# Nanobody mutations at the interface with a putative zinc ribbon protein

The nanobody covered a mixed surface of loops and helices on its target, a putative zinc ribbon domain-containing protein. Methionines and aromatic side chains lay there alongside several polar residues. Every structure was computed, and each reported effect rested on a prediction model's assessment of the interface rather than on measurement.

Target sequence: MDNTQMKFCQSCAMPLESEELQGTNADGSRNGDYCHYCFVNGNFAKEETMEEMIESCVPFVSKGNPWPDEETARKSMLELFPQLKRWKK

Starting nanobody: QVQLVESGGGLVQAGGSLRLSCAASGFASYSFAFAWFRRAPGKEREFVAAIEWLIGSTFYTDSVKGRFTISRDHAKNTVSLQMNSLRPEDTAVYYCATNIMREPDDYWGQGTRVTVSA

Predicted structure:
């Protein structure tokens, strides 16, 4: 794996710049695919659809930065999130 | 600390081109998306363009579609805005901006001034 490649949470697209941001497996070890908000103790923290996850993320990224509004933020996530491991079909 | 530094502004004749650059440092280089905003004198900031960092999806305000192109360079941690067919109404201070998923704060550069003369 390329050490210079930025990693993102495969559930919510949060950057995983350090091990502290990574989720945890059932044995307490770090899971490099997910952030600590999404994946805890070997499980996803919440049962939810991709669309529900997107709606929960919209407020963080649509307050006029970087996206001008919620519609634009939602469109961006609808293009990205289906490519993340958690949401691939 | 997150820092965003814009460059490339200047004076240009209508119909001309400029390329703006935004250098990100600190953990801003880990942001989900970057945007360019602009503020003309006496007006509120308005959205110009945004790019999603991972897959490169782009979004533009209608008045710049077909004239402006936003791009990113992962190796340099930069976002650029190629502005072609410039018009006097594009005159503004241009700001690079970002937000980090799950963080309440947003981040803005100091701005770079673009003046388009008739």
């Amino acid at each position: 794996m390329d050490n210079t490649q930025m990693k993102f949470c495969q559930s919510c697209a949060m950057p995983l710049e350090s091990e502290e941001l990574q989720g945890t497996n059932a044995d307490g070890s770090r899971n490099g695919d997910y952030c600590h908000y999404c994946f805890v103790n070997g499980n996803f923290a919440k049962e939810e659809t991709m669309e529900e996850m997107i709606e929960s993320c919209v407020p963080f990224v649509s307050k006029g930065n970087p996206w001008p509004d919620e519609e634009t933020a939602r469109k961006s996530m609808l293009e990205l999130f289906p490519q993340l491991k958690r949401w691939k079909k | 600390q997150v820092q965003l530094v814009e460059s490339g502004g200047g004076l240009v004749q209508a119909g001309g081109s400029l390329r703006l650059s935004c250098a990100a440092s600190g953990f801003a280089s880990y942001s989900f998306a970057f945007a360019w905003f602009r503020r003309a004198p006496g007006k509120e900031r308005e959205f110009v363009a945004a790019i999603e960092w991972l897959i490169g999806s782009t979004f533009y305000t209608d008045s710049v579609k077909g004239r402006f192109t936003i791009s990113r360079d992962h190796a340099k941690n930069t976002v650029s805005l190629q502005m072609n067919s410039l018009r006097p109404e594009d005159t503004a201070v241009y700001y690079c901006a970002t937000n980090i998923m799950r963080e309440p704060d947003d981040y803005w550069g100091q701005g770079t001034r673009v003046t388009v003369s008739a």

Numbering is sequential along each chain and follows no antibody scheme. All mutations were in the binder, and each mutant was compared with the parent sequence, the best design at that point.

## 1. Ile55Thr

Ile55Thr had essentially no effect on predicted binding and was not retained. In CDR2, isoleucine lay against target Glu79 and Leu80. Threonine kept only the Leu80 contact, which apparently sufficed in this background.

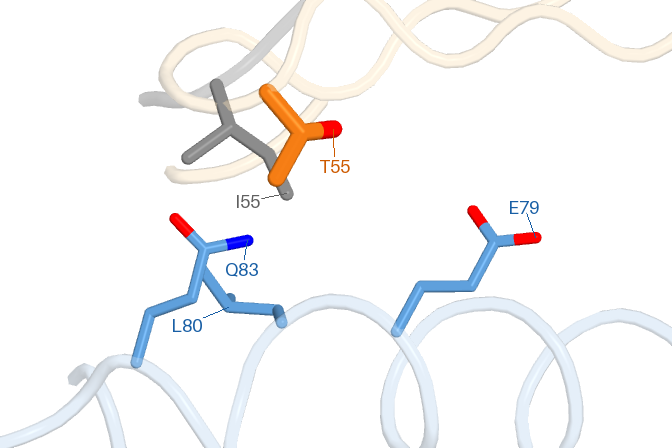
Ile55Thr, with the old side chain in gray, the new one in orange, and target Glu79, Leu80 and Gln83 in blue. Each close-up shows one of several predicted models, with close polar atoms joined by dashes; only those that persist from model to model count as bonds in the text.

## 2. Ser31Ile

Introduced into CDR1, Ser31Ile compromised predicted affinity. Serine had only grazed target Phe8 and Pro15, and the mutant could not be placed reliably on the target. There may have been too little room for a branched side chain.

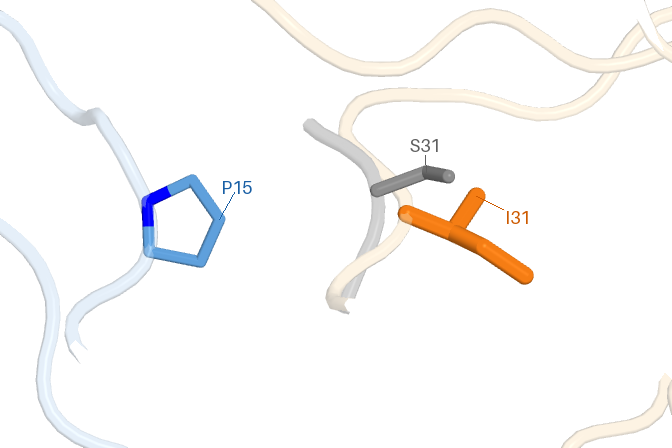
Ser31Ile beside target Pro15.

## 3. Tyr30Asp

Predicted affinity after Tyr30Asp was reduced. The CDR1 tyrosine had rested on target Met6, whereas the mutant gave no dependable binding geometry. A short, charged side chain was probably a poor partner for methionine.

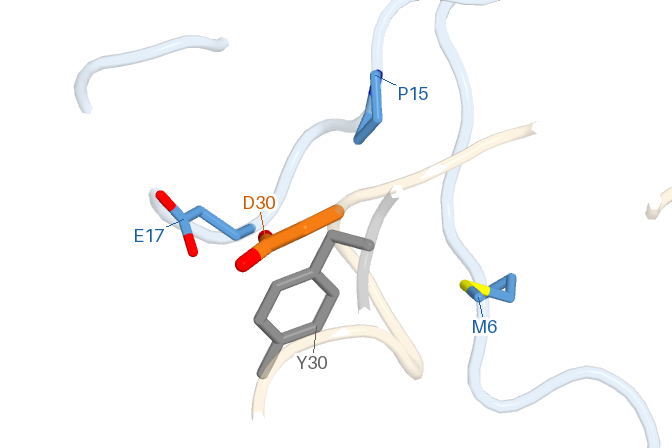
Tyr30Asp with target Met6, Pro15 and Glu17.

## 4. Phe32Tyr

When introduced into CDR1, Phe32Tyr improved predicted binding, and this mutant became the parent sequence. Phenylalanine had contacted target Ala13, Trp67, Met77 and Leu80. Tyrosine lay against Val61, Trp67 and Leu80 and formed a hydrogen bond to Trp67. Its hydroxyl plausibly added a polar anchor while the ring preserved hydrophobic packing.

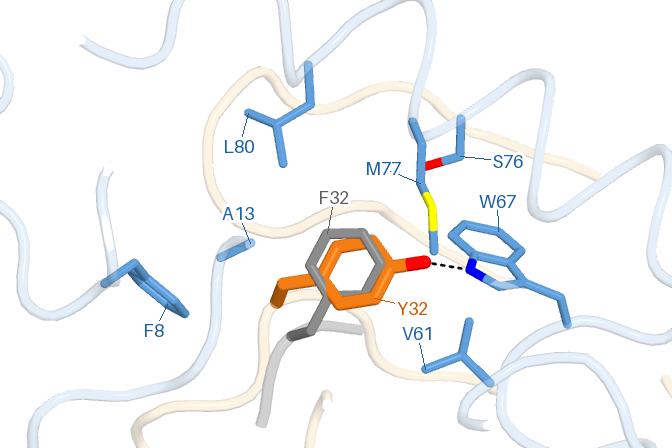
Phe32Tyr among target Ala13, Val61, Trp67, Met77 and Leu80.

## 5. Ser31Val and Arg102Val

Ser31Val with Arg102Val greatly weakened predicted binding. Ser31 had brushed target Phe8, while Arg102 in CDR3 had stretched across target Cys12, Met14 and Tyr37. No reliable complex emerged, so crowding at position 31 and lost reach at 102 both remained possible causes.

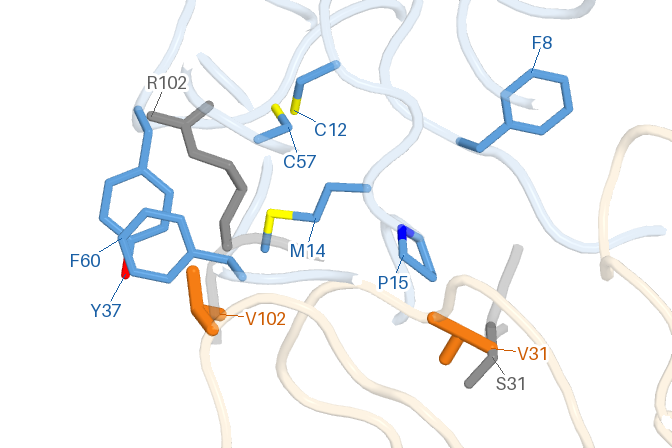
Ser31Val and Arg102Val with target Phe8, Cys12, Met14 and Tyr37.

## 6. Glu103Gly

Placed in CDR3, Glu103Gly gave a lower computed affinity. Glutamate had touched target Met14 and hydrogen-bonded to Tyr37, whereas glycine made no persistent contact. Those losses, or a more flexible loop, could explain the decline.

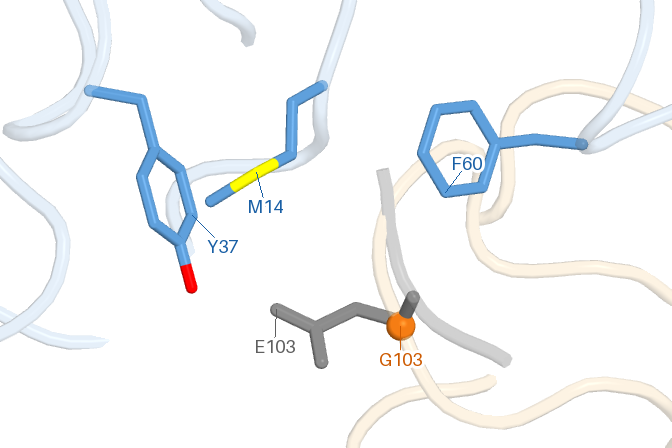
Glu103Gly near target Met14, Tyr37 and Phe60.

## 7. Tyr30Ser and Tyr32Phe

Modelled affinity after Tyr30Ser and Tyr32Phe was reduced. Binder position 30 exchanged target Glu17 for Met6, and position 32 lost its hydrogen bond to target Trp67. Reversing the mutation from mutant 4 probably contributed, although the serine's effect was not isolated.

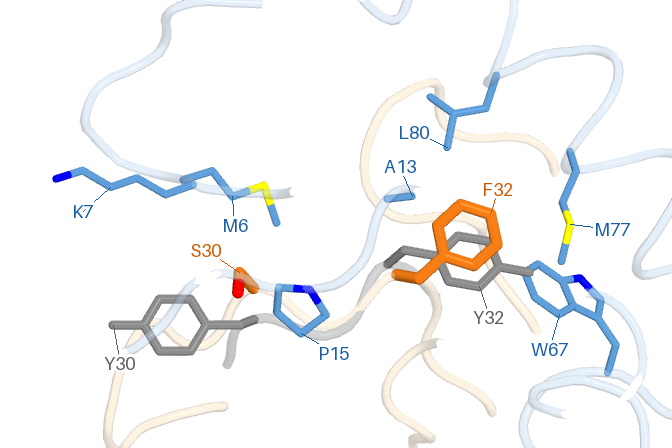
Tyr30Ser and Tyr32Phe with target Met6, Ala13, Trp67, Met77 and Leu80.

## 8. Ser31Gly and Asp106Ser

When introduced together, Ser31Gly and Asp106Ser improved predicted binding, and both were carried forward. Glycine gave up a faint contact with target Phe8, while CDR3 position 106 only skimmed target Asn65 before and after. Elsewhere, contacts shifted, with binder Ile55 reaching target Gln83 and binder Asn99 reaching target Pro66. The loops may have settled differently, but neither mutation could be credited alone.

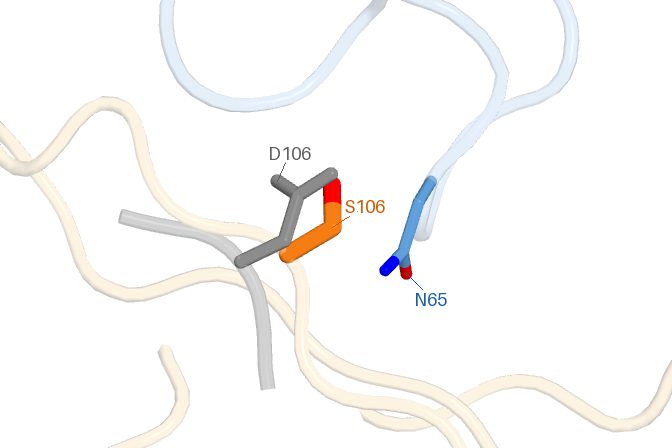
Asp106Ser beside target Asn65.

## 9. Phe34Tyr and Ser57Thr

Phe34Tyr with Ser57Thr strengthened predicted binding, and both entered the parent sequence. Tyr34 in CDR1 gained a marginal contact with target Pro66. In CDR2, Thr57 traded serine's hydrogen bond to target Glu79 for light contacts with Trp67 and Glu79. These changes did not readily explain the gain.

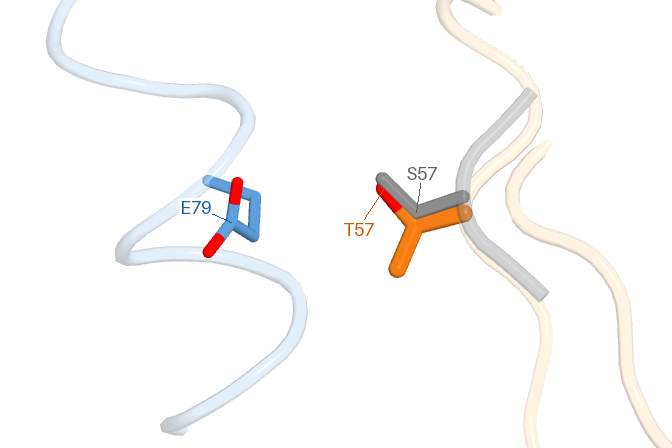
Ser57Thr beside target Glu79.

## 10. Glu52Ala and Ser106Asn

Introduced as a pair, Glu52Ala and Ser106Asn severely compromised predicted affinity. Glu52 in CDR2 had leaned on target Trp67, and in this parent sequence Ser106 hydrogen-bonded to target Asn65. Disturbing either interaction may have mattered, but the mutant's placement was too uncertain to tell.

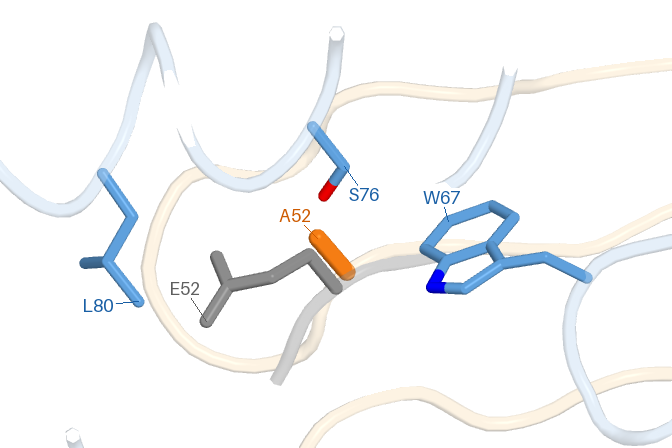
Glu52Ala with target Trp67, Ser76 and Leu80.

## 11. Tyr32Arg and Ala35Arg

Computed affinity after Tyr32Arg and Ala35Arg was sharply reduced. Tyr32 had sat among target Val61, Trp67, Met77 and Leu80, by now hydrogen-bonding to Ser76, while binder Ala35 met target Pro66. No trustworthy complex was obtained. Two long, charged side chains were presumably hard to accommodate on this nonpolar surface.

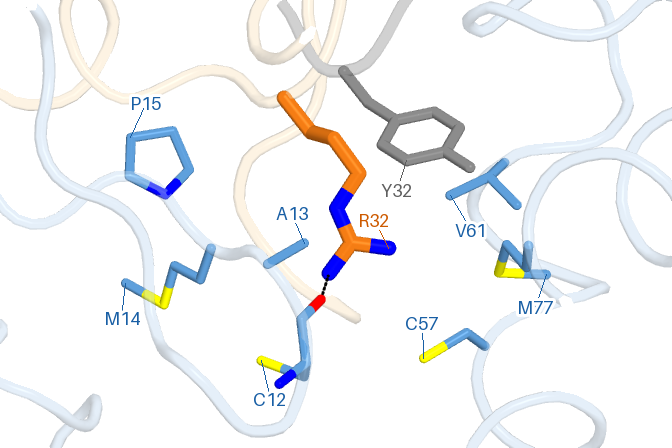
Tyr32Arg among target Ala13, Met14, Val61 and Met77.

## 12. Ile55Ser

When introduced into this binder, Ile55Ser strongly impaired predicted binding. Isoleucine had covered target Glu79, Leu80 and Gln83, but serine scarcely reached the latter two. Given the tolerance of threonine in an earlier parent sequence, this helix seemed to need at least the bulk of a branched side chain.

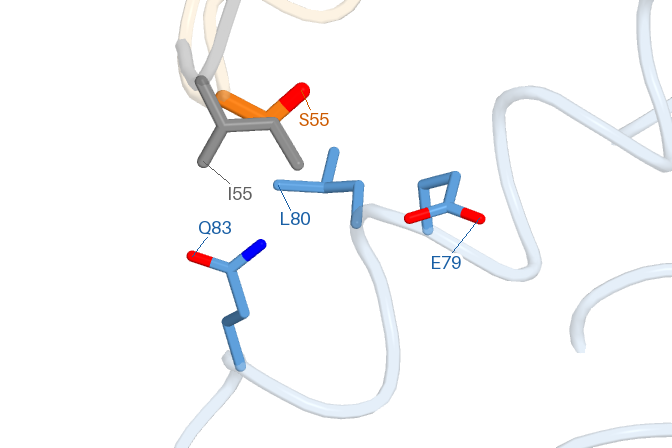
Ile55Ser facing target Glu79, Leu80 and Gln83.

## 13. Ile55Val and Met101Val

Ile55Val with Met101Val greatly weakened modelled binding. Position 55 lost target Glu79. In CDR3, Val101 kept target Ala13, Met14 and Cys57 but lacked methionine's contacts with Val61 and Met77. Shorter reach into this hydrophobic patch was a plausible cause, though the mutations were not tested separately.

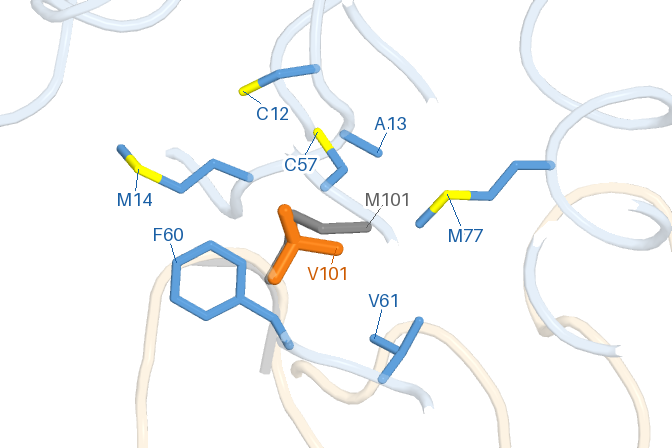
Met101Val among target Ala13, Met14, Cys57, Val61 and Met77.

## 14. Arg102Trp

Introduced into CDR3, Arg102Trp gave a much lower predicted affinity. Tryptophan retained target Cys12, Met14 and Phe60 and added Ser56 and Cys57, but lost Tyr37. The new contacts apparently could not substitute for arginine's charge or flexible shape.

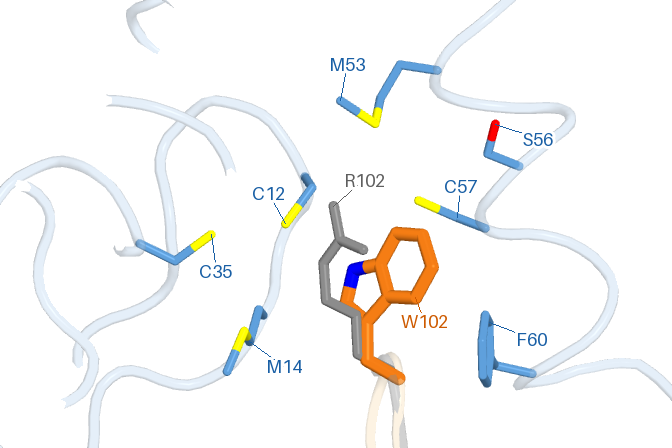
Arg102Trp with target Cys12, Met14, Ser56, Cys57 and Phe60.

## 15. Ile55His and Ser106Leu

Expected affinity after Ile55His and Ser106Leu fell steeply, and the binder adopted no well-defined position. Histidine may have fitted poorly where isoleucine met target Glu79, Leu80 and Gln83. Leucine's side chain also lacked any means of replacing serine's hydrogen bond to target Asn65.

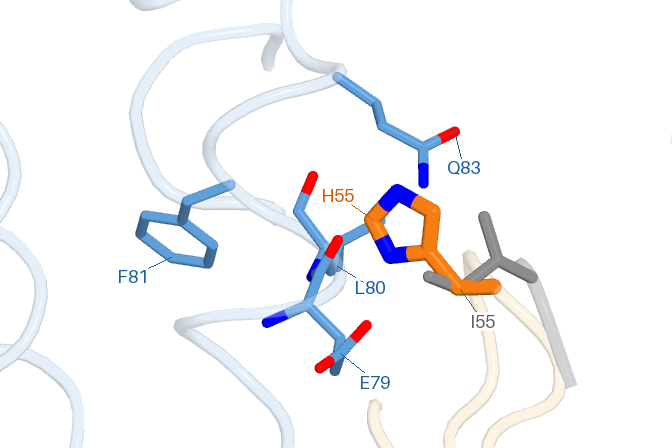
Ile55His, superimposed on the parent sequence's pose, with target Glu79, Leu80, Phe81 and Gln83.

## 16. Ala97Ser and Arg102Leu

When combined in CDR3, Ala97Ser and Arg102Leu impaired predicted binding. Ser97 hydrogen-bonded to target Asn65, which alanine had only grazed, and binder Leu102 kept arginine's contacts with target Cys12, Met14, Tyr37 and Phe60. The contacts thus left the decline unexplained, although the lost charge may have contributed.

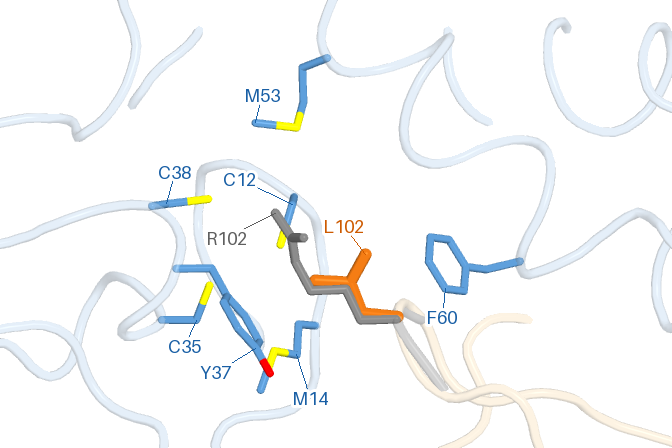
Arg102Leu with target Cys12, Met14, Tyr37 and Phe60.

## 17. Pro104Glu

Pro104Glu left predicted binding about the same and was not kept. Neither residue made a lasting contact with the target, which may explain the tolerance at this CDR3 position.

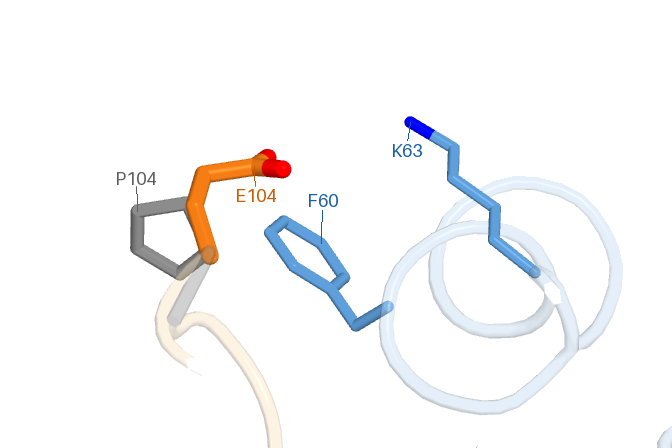
Pro104Glu with target Phe60 and Lys63.

## 18. Ala33Thr and Phe59Tyr

Introduced together, Ala33Thr and Phe59Tyr compromised computed affinity. Both positions still touched target Trp67, but Thr33 in CDR1 lost target Pro66, and Tyr59 in CDR2 lost target Lys75 and Ser76. Binder Ala35 and Phe47 also parted from target Pro66 and Pro68, respectively, suggesting that added bulk had disturbed a close fit.

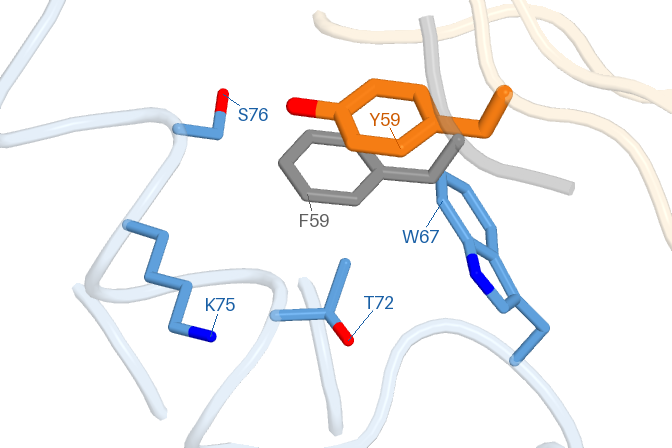
Phe59Tyr with target Trp67, Thr72, Lys75 and Ser76.

## The resulting design and the target's preferences

Mutant 9 was the best design overall, carrying Ser31Gly, Phe32Tyr, Phe34Tyr, Ser57Thr and Asp106Ser. Its predicted binding was far better than that of the starting nanobody, and its interface was modelled with moderate confidence.

Final sequence: QVQLVESGGGLVQAGGSLRLSCAASGFASYGYAYAWFRRAPGKEREFVAAIEWLIGTTFYTDSVKGRFTISRDHAKNTVSLQMNSLRPEDTAVYYCATNIMREPDSYWGQGTRVTVSA

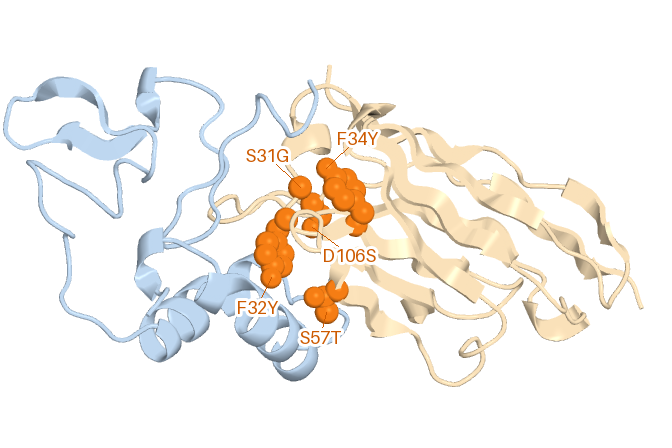
The final complex, with the target in pale blue, the binder in pale orange, and side chains that differ from the start as orange spheres.

The predictions favored close nonpolar packing supported by a few hydrogen bonds. Around target Pro66 and Trp67, this meant tyrosine at binder position 32, the only mutation beneficial in isolation. Paired mutations also pointed to small residues at 33 and 35 and phenylalanine at 59. The preferred binder placed tyrosine at 30 against target Met6 and a branched side chain such as isoleucine at 55 against target Leu80.

In CDR3, the predictions favored long, flexible side chains over target Met14, with arginine at 102 and, less certainly, methionine at 101. Glutamate was preferred to glycine at 103. Serine at 106, facing target Asn65, was favored in combination with glycine at 31.

The predictions argued against aspartate at 30, branched residues at 31, serine at 55 and hydrophobic replacements at 102, as well as arginines placed together at 32 and 35.